# An antibody interface with the cell division protein BolA

A binder at this site on BolA, a cell division protein from Gammaproteobacteria, faced a mixed chemical problem. Nonpolar helical surfaces lay beside charged side chains and a short loop with exposed backbone, so covering one part had to be reconciled with hydrogen bonding to another.

Target sequence: METNQVETLLKDALSLDEIIVKANGSHYEVIAVGTCFDGLRRLKREQLIYGPLMDTIKDGTIHAVSIRAFTPDEWQKERKFILPQ

Starting antibody Fv: VH: EVQLVESGGGLVQPGGSLRLSCAASGFTFSLKTMSWVRQAPGKGLEWVSLILYNGEAYYADSVKGRFIISRDNSKNTLYLQMNSLRAEDTAVYYCARVGSYGAMNVWGQGTTVTVSS VL: DIQLTQSPSFLSASVGDRVTITCRASQGIGKRLAWYQQKPGKAPKLLIYGASNLQSGVPSRFSGSGSGTEFKLTISSLQPEDFATYYCQQSKSLSSITFGQGTRLEIK

Structure prediction before any mutation:
């Protein structure tokens, strides 16, 4: 599955501000920014992202996903440390 | 082609009920957040309700307890069940797809609901 | 609830003019502000999302700016087809969405 297809899928499902998806061999890395994560613990944020991907994971199209989910406020603080300089 | 088509509007007496439908095509409906927005004659836009991909629903205070948003992903259809209708519910009701930043990037053409004695 | 107040409520301008419409939020909404155009008898059309991102298919004469509580929609060179009502919309939380009262733009 193309990384831009995963980006569009998640961005629309969760009405995200930003989404970054990278494929590293058989692993997908997801960075998601949205207000839907406000007040949620890490596991609940991950569940929100896994939900739209579940059928794709079940059919084997996506193998492994690592997730980093941020509110917009958190992302303002963290983006410098996560994105390439 | 991405389309949203509303139906089910009409004339109803105060206290009555109507169910609006919104048929979606050209995109993966089951994975999208959807919304209803209304516009009373000569007035501005008023948000009514929103439903996430996972079925979580939210409502404007003016309709809470009277309106129920729902979705049937197998039919690519969004619904709005409107109960205990009032004259102030008279409006054109639009179905919209919600995208990035919570912006409504696709709209239907609307269906008219008139609540009058 | 987050109130959005648009100014002006009504605007008359000539073809070729630069037009600016302001939207003020009663509390900070970050960049979760959208702009819509609506022509009489038609559904709204998304112009700008995330305060400054131009929606696909929208002419480049439209632009958006701002963050926090004050936002602007600018039409750099007004065209006859830009006669419409313009609305801003906030979505700080998907549980409580509101629209501005609208700005009616007439072409002289």
């Amino acid at each position: 599955m193309e990384t831009n297809q995963v980006e569009t899928l998640l961005k629309d499902a969760l009405s995200l501000d930003e989404i970054i998806v990278k494929a590293n061999g058989s692993h997908y890395e997801v960075i998601a920014v949205g207000t839907c994560f406000d007040g949620l613990r890490r596991l609940k944020r991950e569940q929100l992202i896994y939900g739209p991907l579940m059928d794709t994971i079940k059919d084997g199209t996506i193998h492994a996903v690592s997730i980093r989910a941020f509110t917009p406020d958190e992302w303002q603080k963290e983006r410098k440390f996560i994105l390439p300089q | 082609e991405v389309q949203l088509v509303e139906s089910g509007g009409g004339l109803v007496q105060p206290g009555g009920s109507l169910r609006l439908s919104c048929a979606a095509s050209g995109f993966t409906f089951s994975l999208k957040t959807m919304s209803w927005v209304r516009q009373a004659p000569g007035k501005g836009l008023e948000w009514v309700s929103l439903i996430l991909y996972n079925g979580e629903a939210y409502y404007a205070d003016s309709v809470k307890g009277r309106f129920i948003i729902s979705r049937d992903n197998s039919k690519n259809t969004l619904y709005l069940q409107m109960n205990s209708l009032r004259a102030e519910d008279t409006a054109v009701y639009y179905c919209a797809r919600v995208g990035s930043y919570g912006a409504m990037n696709v709209w239907g053409q609307g269906t008219t609901v008139t609540v009058s004695s | 609830d987050i109130q959005l107040t648009q100014s002006p409520s009504f605007l008359s301008a000539s073809v070729g003019d630069r037009v600016t419409i302001t939207c003020r939020a009663s509390q900070g909404i970050g960049k979760r502000l959208a702009w819509y155009q609506q022509k009489p008898g038609k559904a709204p059309k998304l112009l700008i999302y995330g305060a400054s991102n131009l929606q696909s298919g929208v002419p480049s004469r439209f632009s958006g700016s701002g963050s926090g509580t004050e936002f602007k929609l600018t039409i750099s060179s007004l065209q006859p087809e830009d006669f419409a009502t313009y609305y801003c919309q906030q979505s700080k939380s998907l549980s409580s969405i509101t629209f501005g009262q609208g700005t009616r733009l007439e072409i002289k």

Every structure and every verdict on binding came from computation, and none from measurement. Numbering runs sequentially along each chain; binder residues carry VH or VL, and unprefixed residues belong to the target. Each step was applied to the best design so far, called the template, and compared with it.

## The helical patch and the edge of the loop

Step 1 combined VH Y53Q with VL R32A. The tyrosine, in CDR-H2, had rested against A13, L14, G51 and P52 and hydrogen-bonded to the L48 backbone. The arginine, in CDR-L1, had formed a salt bridge with D17 and contacted T35 and the S15 backbone. The pair left the binder a much weaker one in the prediction. No reliable complex emerged, plausibly because an aromatic surface and a charge pair were removed together.

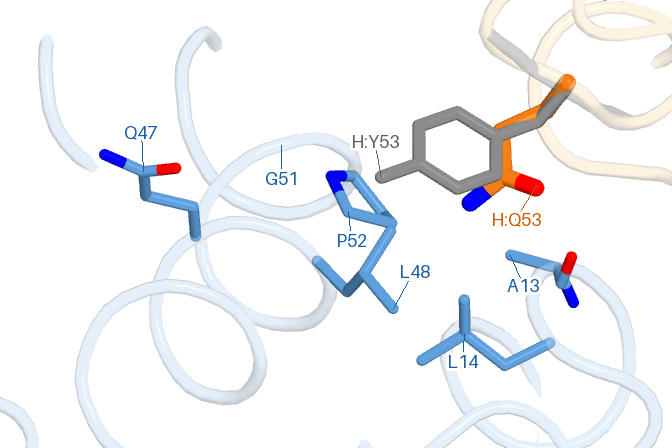
VH Y53Q is laid onto the earlier pose near A13, L14, L48 and P52, with the old side chain gray, the new one orange and target residues blue. The close-ups each come from a single predicted structure, whose polar contacts are dashed; a bond that most other predictions lack is treated as absent in the text.

Step 2 made VH Y53F/V98A, changing the same tyrosine and a CDR-H3 valine that had only grazed D12 and S15. The predicted effect on binding was negative. The placement became uncertain, and the loss could not be assigned to either the missing hydroxyl or the smaller side chain.

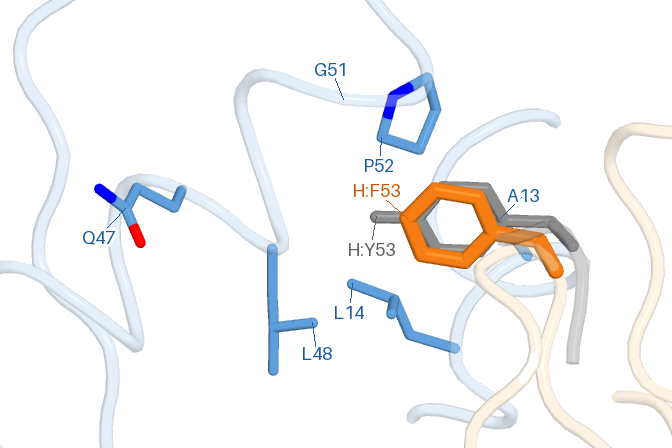
VH Y53F is shown with A13, L14, L48, G51 and P52.

Step 3 paired VH G102N, at a glycine that had brushed S15, with VL R32H, at the partner of D17. Applied to the template, these yielded a binder predicted to be about equivalent, and were not kept. The histidine hydrogen-bonded to D17 and reached P72, while the asparagine bonded to T35. These gains may have offset the lost salt bridge and backbone hydrogen bonds.

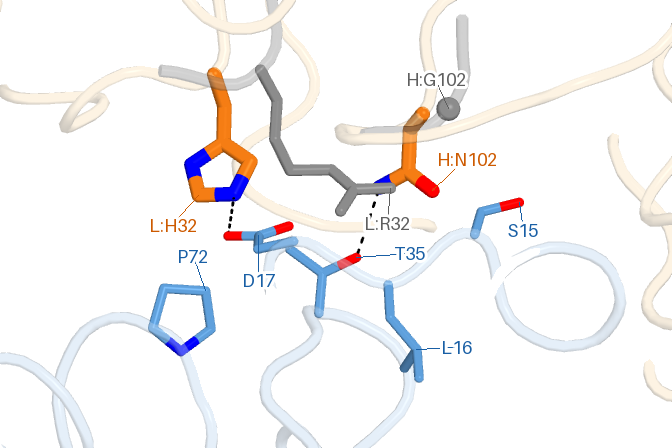
VL R32H and VH G102N are shown with S15, D17, T35 and P72.

Step 4 made VH V98I/S100A, altering the valine near D12 and S15 and a serine that had lain against K11. Introduced into the template, the pair was a large setback for predicted binding. No dependable structure was available to explain why such modest changes cost so much.

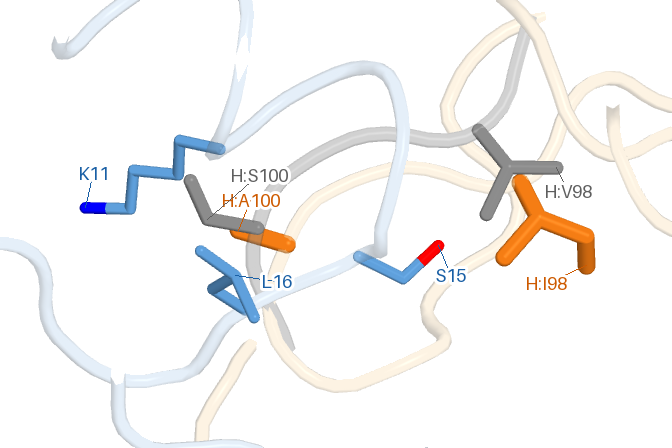
VH V98I/S100A is shown with K11, S15 and L16.

## CDR-H3 and CDR-H1 around S15

Step 5 made VH S100Q/G102S, at the serine beside K11 and the glycine near S15. This left the binder a stronger one by prediction, and it became the template. The glutamine kept the K11 contact and hydrogen-bonded to the D17 backbone, while the new serine only skimmed S15. Some hydrogen bonds elsewhere disappeared. Glutamine's longer reach offered a likely explanation, although it was not tested alone.

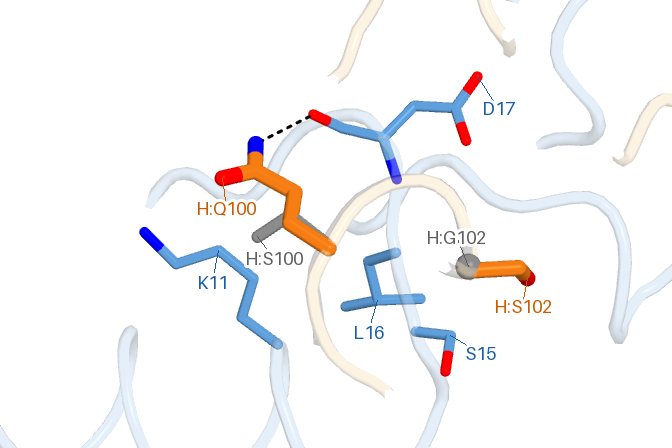
VH S100Q/G102S is shown with K11, S15, L16 and D17.

Step 6 made VH T33I/S102G. The CDR-H1 threonine had hydrogen-bonded to the A13 backbone, and the serine had made little contact with S15. The computed effect on binding was positive, and both replacements were carried forward. Isoleucine lay against A13, L14 and S15, the restored glycine bonded to S15 through its backbone, and VL R32 and VL K92 regained hydrogen bonds to S15 and T35, respectively. Added nonpolar contact and a better-seated loop may both have contributed.

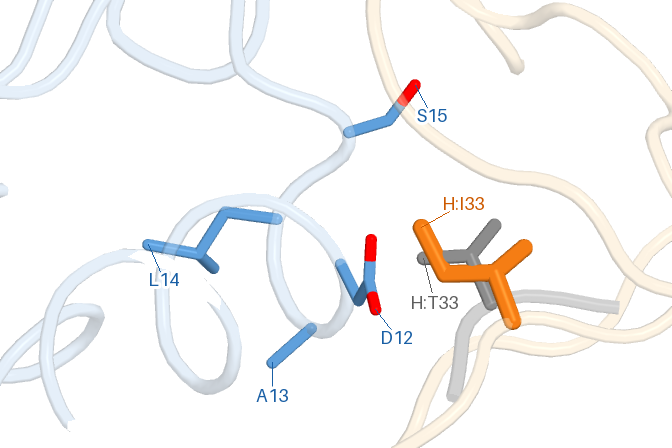
VH T33I is shown with D12, A13, L14 and S15.

Step 7 made VH I33Y/G99A, enlarging the isoleucine on A13, L14 and S15 and a glycine whose backbone had bonded to S15. These replacements yielded a far looser binder in the model. The complex could not be placed with confidence, perhaps because one or both positions lacked room.

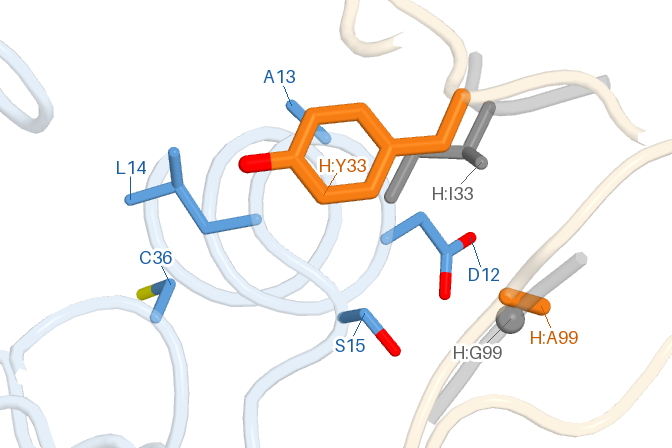
VH I33Y/G99A is shown with D12, A13, L14, S15 and C36.

## The heavy chain against the helices

Step 8 made VH K32R/Y53F. The lysine had touched D12, and the tyrosine had contacted A13, G51, P52 and the L48 backbone. The pair was a neutral change for predicted binding, so the template stood. Arginine formed a salt bridge with D12, and phenylalanine covered A13, L14 and P52 without bonding to L48. The hydroxyl thus seemed dispensable here, though the salt bridge may have compensated.

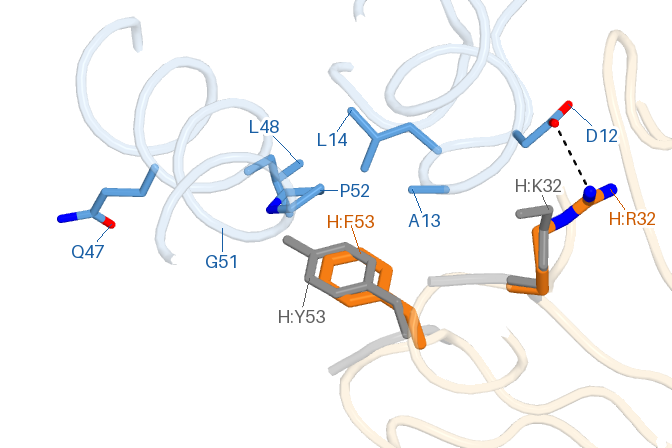
VH K32R/Y53F is shown with D12, A13, L14, L48 and P52.

Step 9 made VH I33F/Y53L, changing both residues that had rested on A13. This left the binder much weaker, as modelled. Phenylalanine met L14 and C36, leucine met L14 and P52, and neither held A13. The binder shifted toward L40 and L48 and lost contacts with L9, K11 and D12, suggesting that shape mattered beyond hydrophobicity.

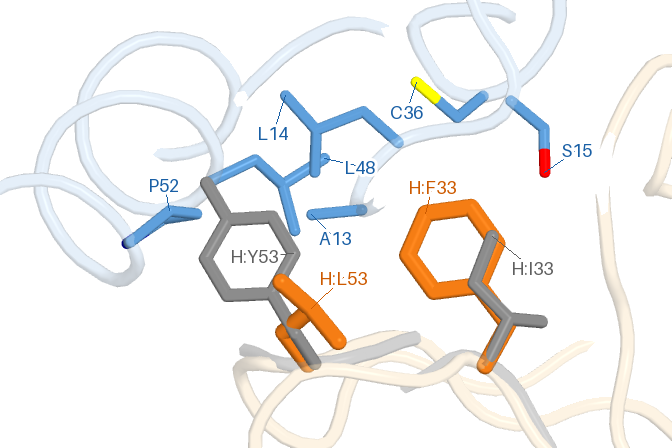
VH I33F/Y53L is shown with A13, L14, C36 and P52, with the old binder laid onto the new pose.

## The CDR3 loops and their neighbours

Step 10 joined VH Q100H to VL S91Q. The glutamine had spanned K11 and the D17 backbone, while the CDR-L3 serine had scarcely reached T35. The effect on computed binding was negative. Histidine retained only K11, VL Q91 remained marginal, and VH Y101 lost its backbone pairing with L16. A new salt bridge from VH E56 to K44 apparently could not make up for the lost backbone bonds.

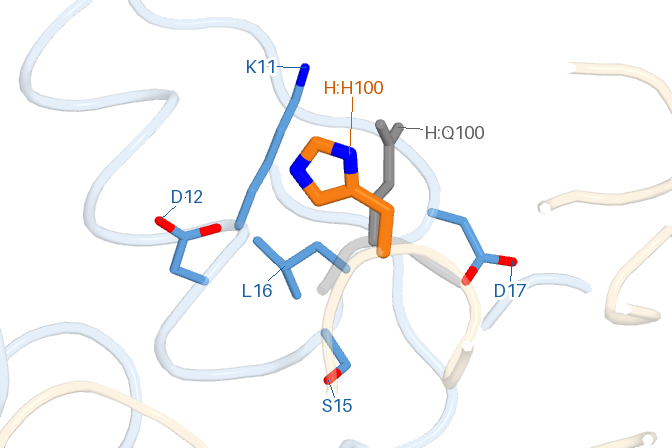
VH Q100H is shown with K11, S15, L16 and D17.

Step 11 combined VH N105M, at a position without lasting target contact, with VL K92R, where the backbone had bonded to T35. Applied to the template, they yielded a tighter predicted binder and were both retained. Methionine made no persistent contact, and arginine kept the same backbone bond. VH L31 lost touch with P52, and VH Y53 lost its bond to L48. The contacts did not explain the gain.

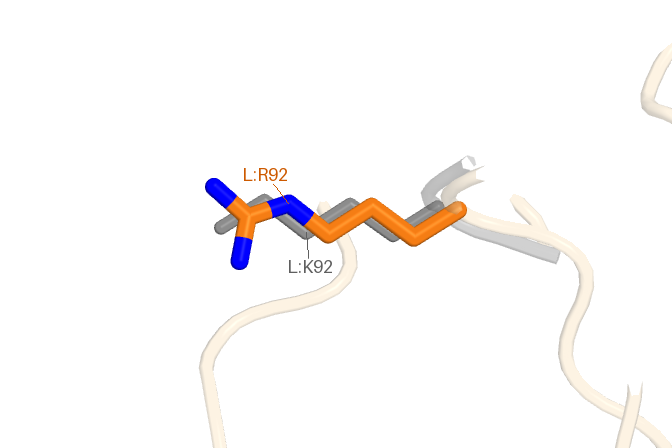
VL K92R is shown, with no target residue near enough to be drawn.

Step 12 made VH I33A/G99S, at the isoleucine covering A13, L14 and S15 and the glycine bonded to S15. The pair was a severe setback for modelled binding. Both new residues hydrogen-bonded to D12 and the S15 bond survived, but the isoleucine's packing vanished, as did the bond from VL R92 to T35. Polar contacts were probably a poor substitute for that snug fit.

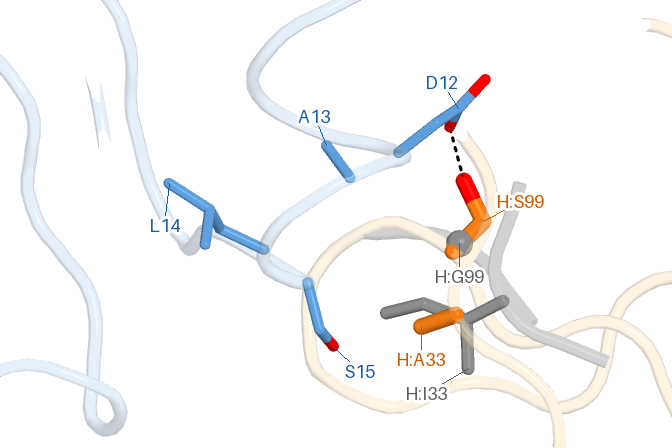
VH I33A/G99S is shown with D12, A13, L14 and S15.

Step 13 made VH Y53R/Y101E. The first tyrosine had covered A13, G51 and P52; the second had paired with the L16 backbone and both touched and bonded to D17. The replacements left the binder far weaker by prediction. No trustworthy arrangement was found. A charge on the nonpolar patch and an acid beside D17 could each have been unfavorable.

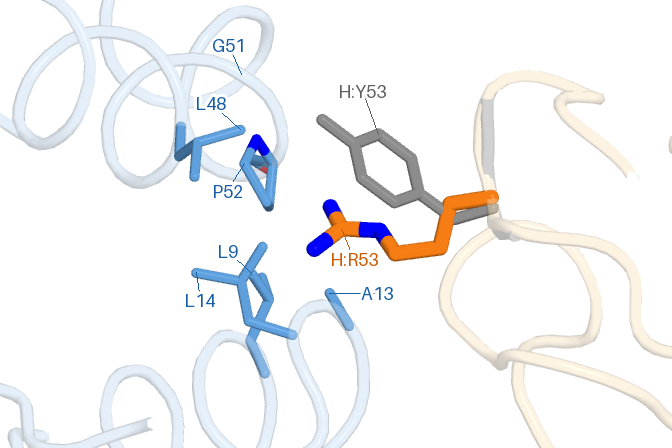
VH Y53R is laid onto the earlier pose near A13, L14, G51 and P52.

Step 14 combined VH Q100H with VL R32H. Both original residues had engaged D17, with the glutamine also touching K11 and the arginine S15 and T35. The predicted effect on binding was strongly negative. The binding mode was left unresolved. Since VL R32H had been tolerated in step 3, disturbing both partners of D17 at once may have been the difficulty.

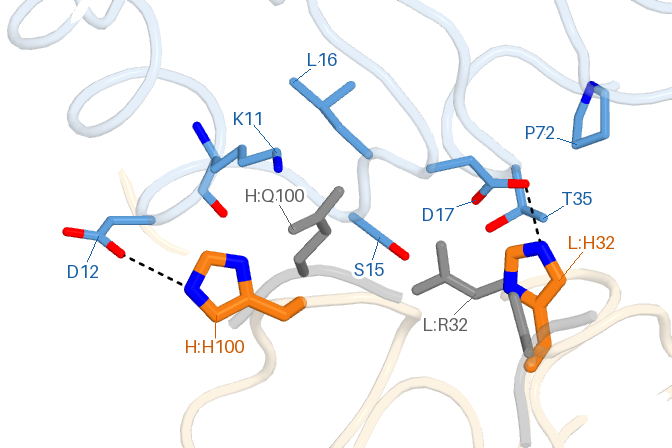
VH Q100H and VL R32H are shown with K11, S15, D17 and T35.

Step 15 made VH G99Y/G102H, replacing glycines whose backbones had bonded to S15. These yielded a much looser computed binder. Their own backbone bonds persisted and histidine pressed against S15, but VH Y101 lost its pairing with L16 and VL R32 its bonds to S15. The bulky rings probably displaced neighbouring contacts.

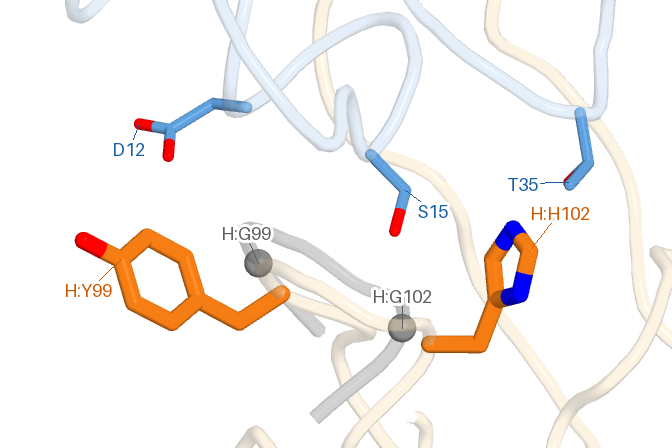
VH G99Y/G102H is shown with D12, S15 and T35.

## What the BolA surface favored

The best design was the template from step 11, carrying VH T33I/S100Q/N105M and VL K92R. It was predicted to bind far better than the starting antibody, with a confidently modelled interface.

Final sequence: VH: EVQLVESGGGLVQPGGSLRLSCAASGFTFSLKIMSWVRQAPGKGLEWVSLILYNGEAYYADSVKGRFIISRDNSKNTLYLQMNSLRAEDTAVYYCARVGQYGAMMVWGQGTTVTVSS VL: DIQLTQSPSFLSASVGDRVTITCRASQGIGKRLAWYQQKPGKAPKLLIYGASNLQSGVPSRFSGSGSGTEFKLTISSLQPEDFATYYCQQSRSLSSITFGQGTRLEIK

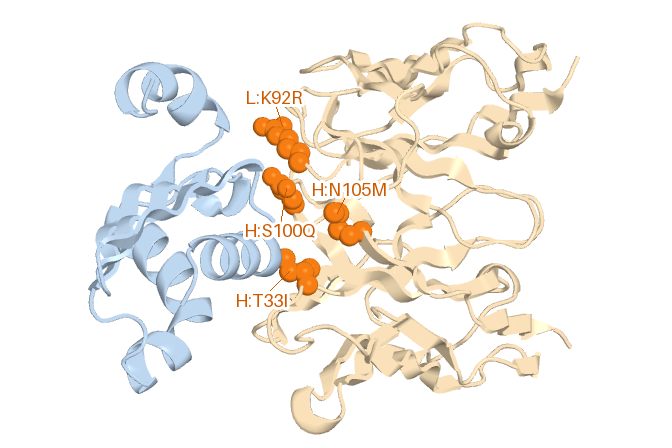
The whole final complex is shown with the target pale blue, the binder pale orange and side chains that differ from the start as orange spheres.

The predictions favored a medium-sized, branched nonpolar side chain at VH 33, against A13, L14 and S15, and an aromatic ring at VH 53, over A13 and P52. Along S15, L16 and D17, they favored backbone hydrogen bonding, with glycine at VH 99, glycine or another small residue at VH 102, glutamine at VH 100 and tyrosine at VH 101. Arginine at VL 32 complemented D17, while VH L31, VH K32 and the VL R92 backbone held L9, D12 and T35, respectively.

The changes to avoid were rings or alanine at VH 33, nonaromatic residues at VH 53, any side chain at VH 99, histidine at VH 100 and probably an acid beside D17. Because replacements always came in pairs, these preferences remained inferences about individual positions.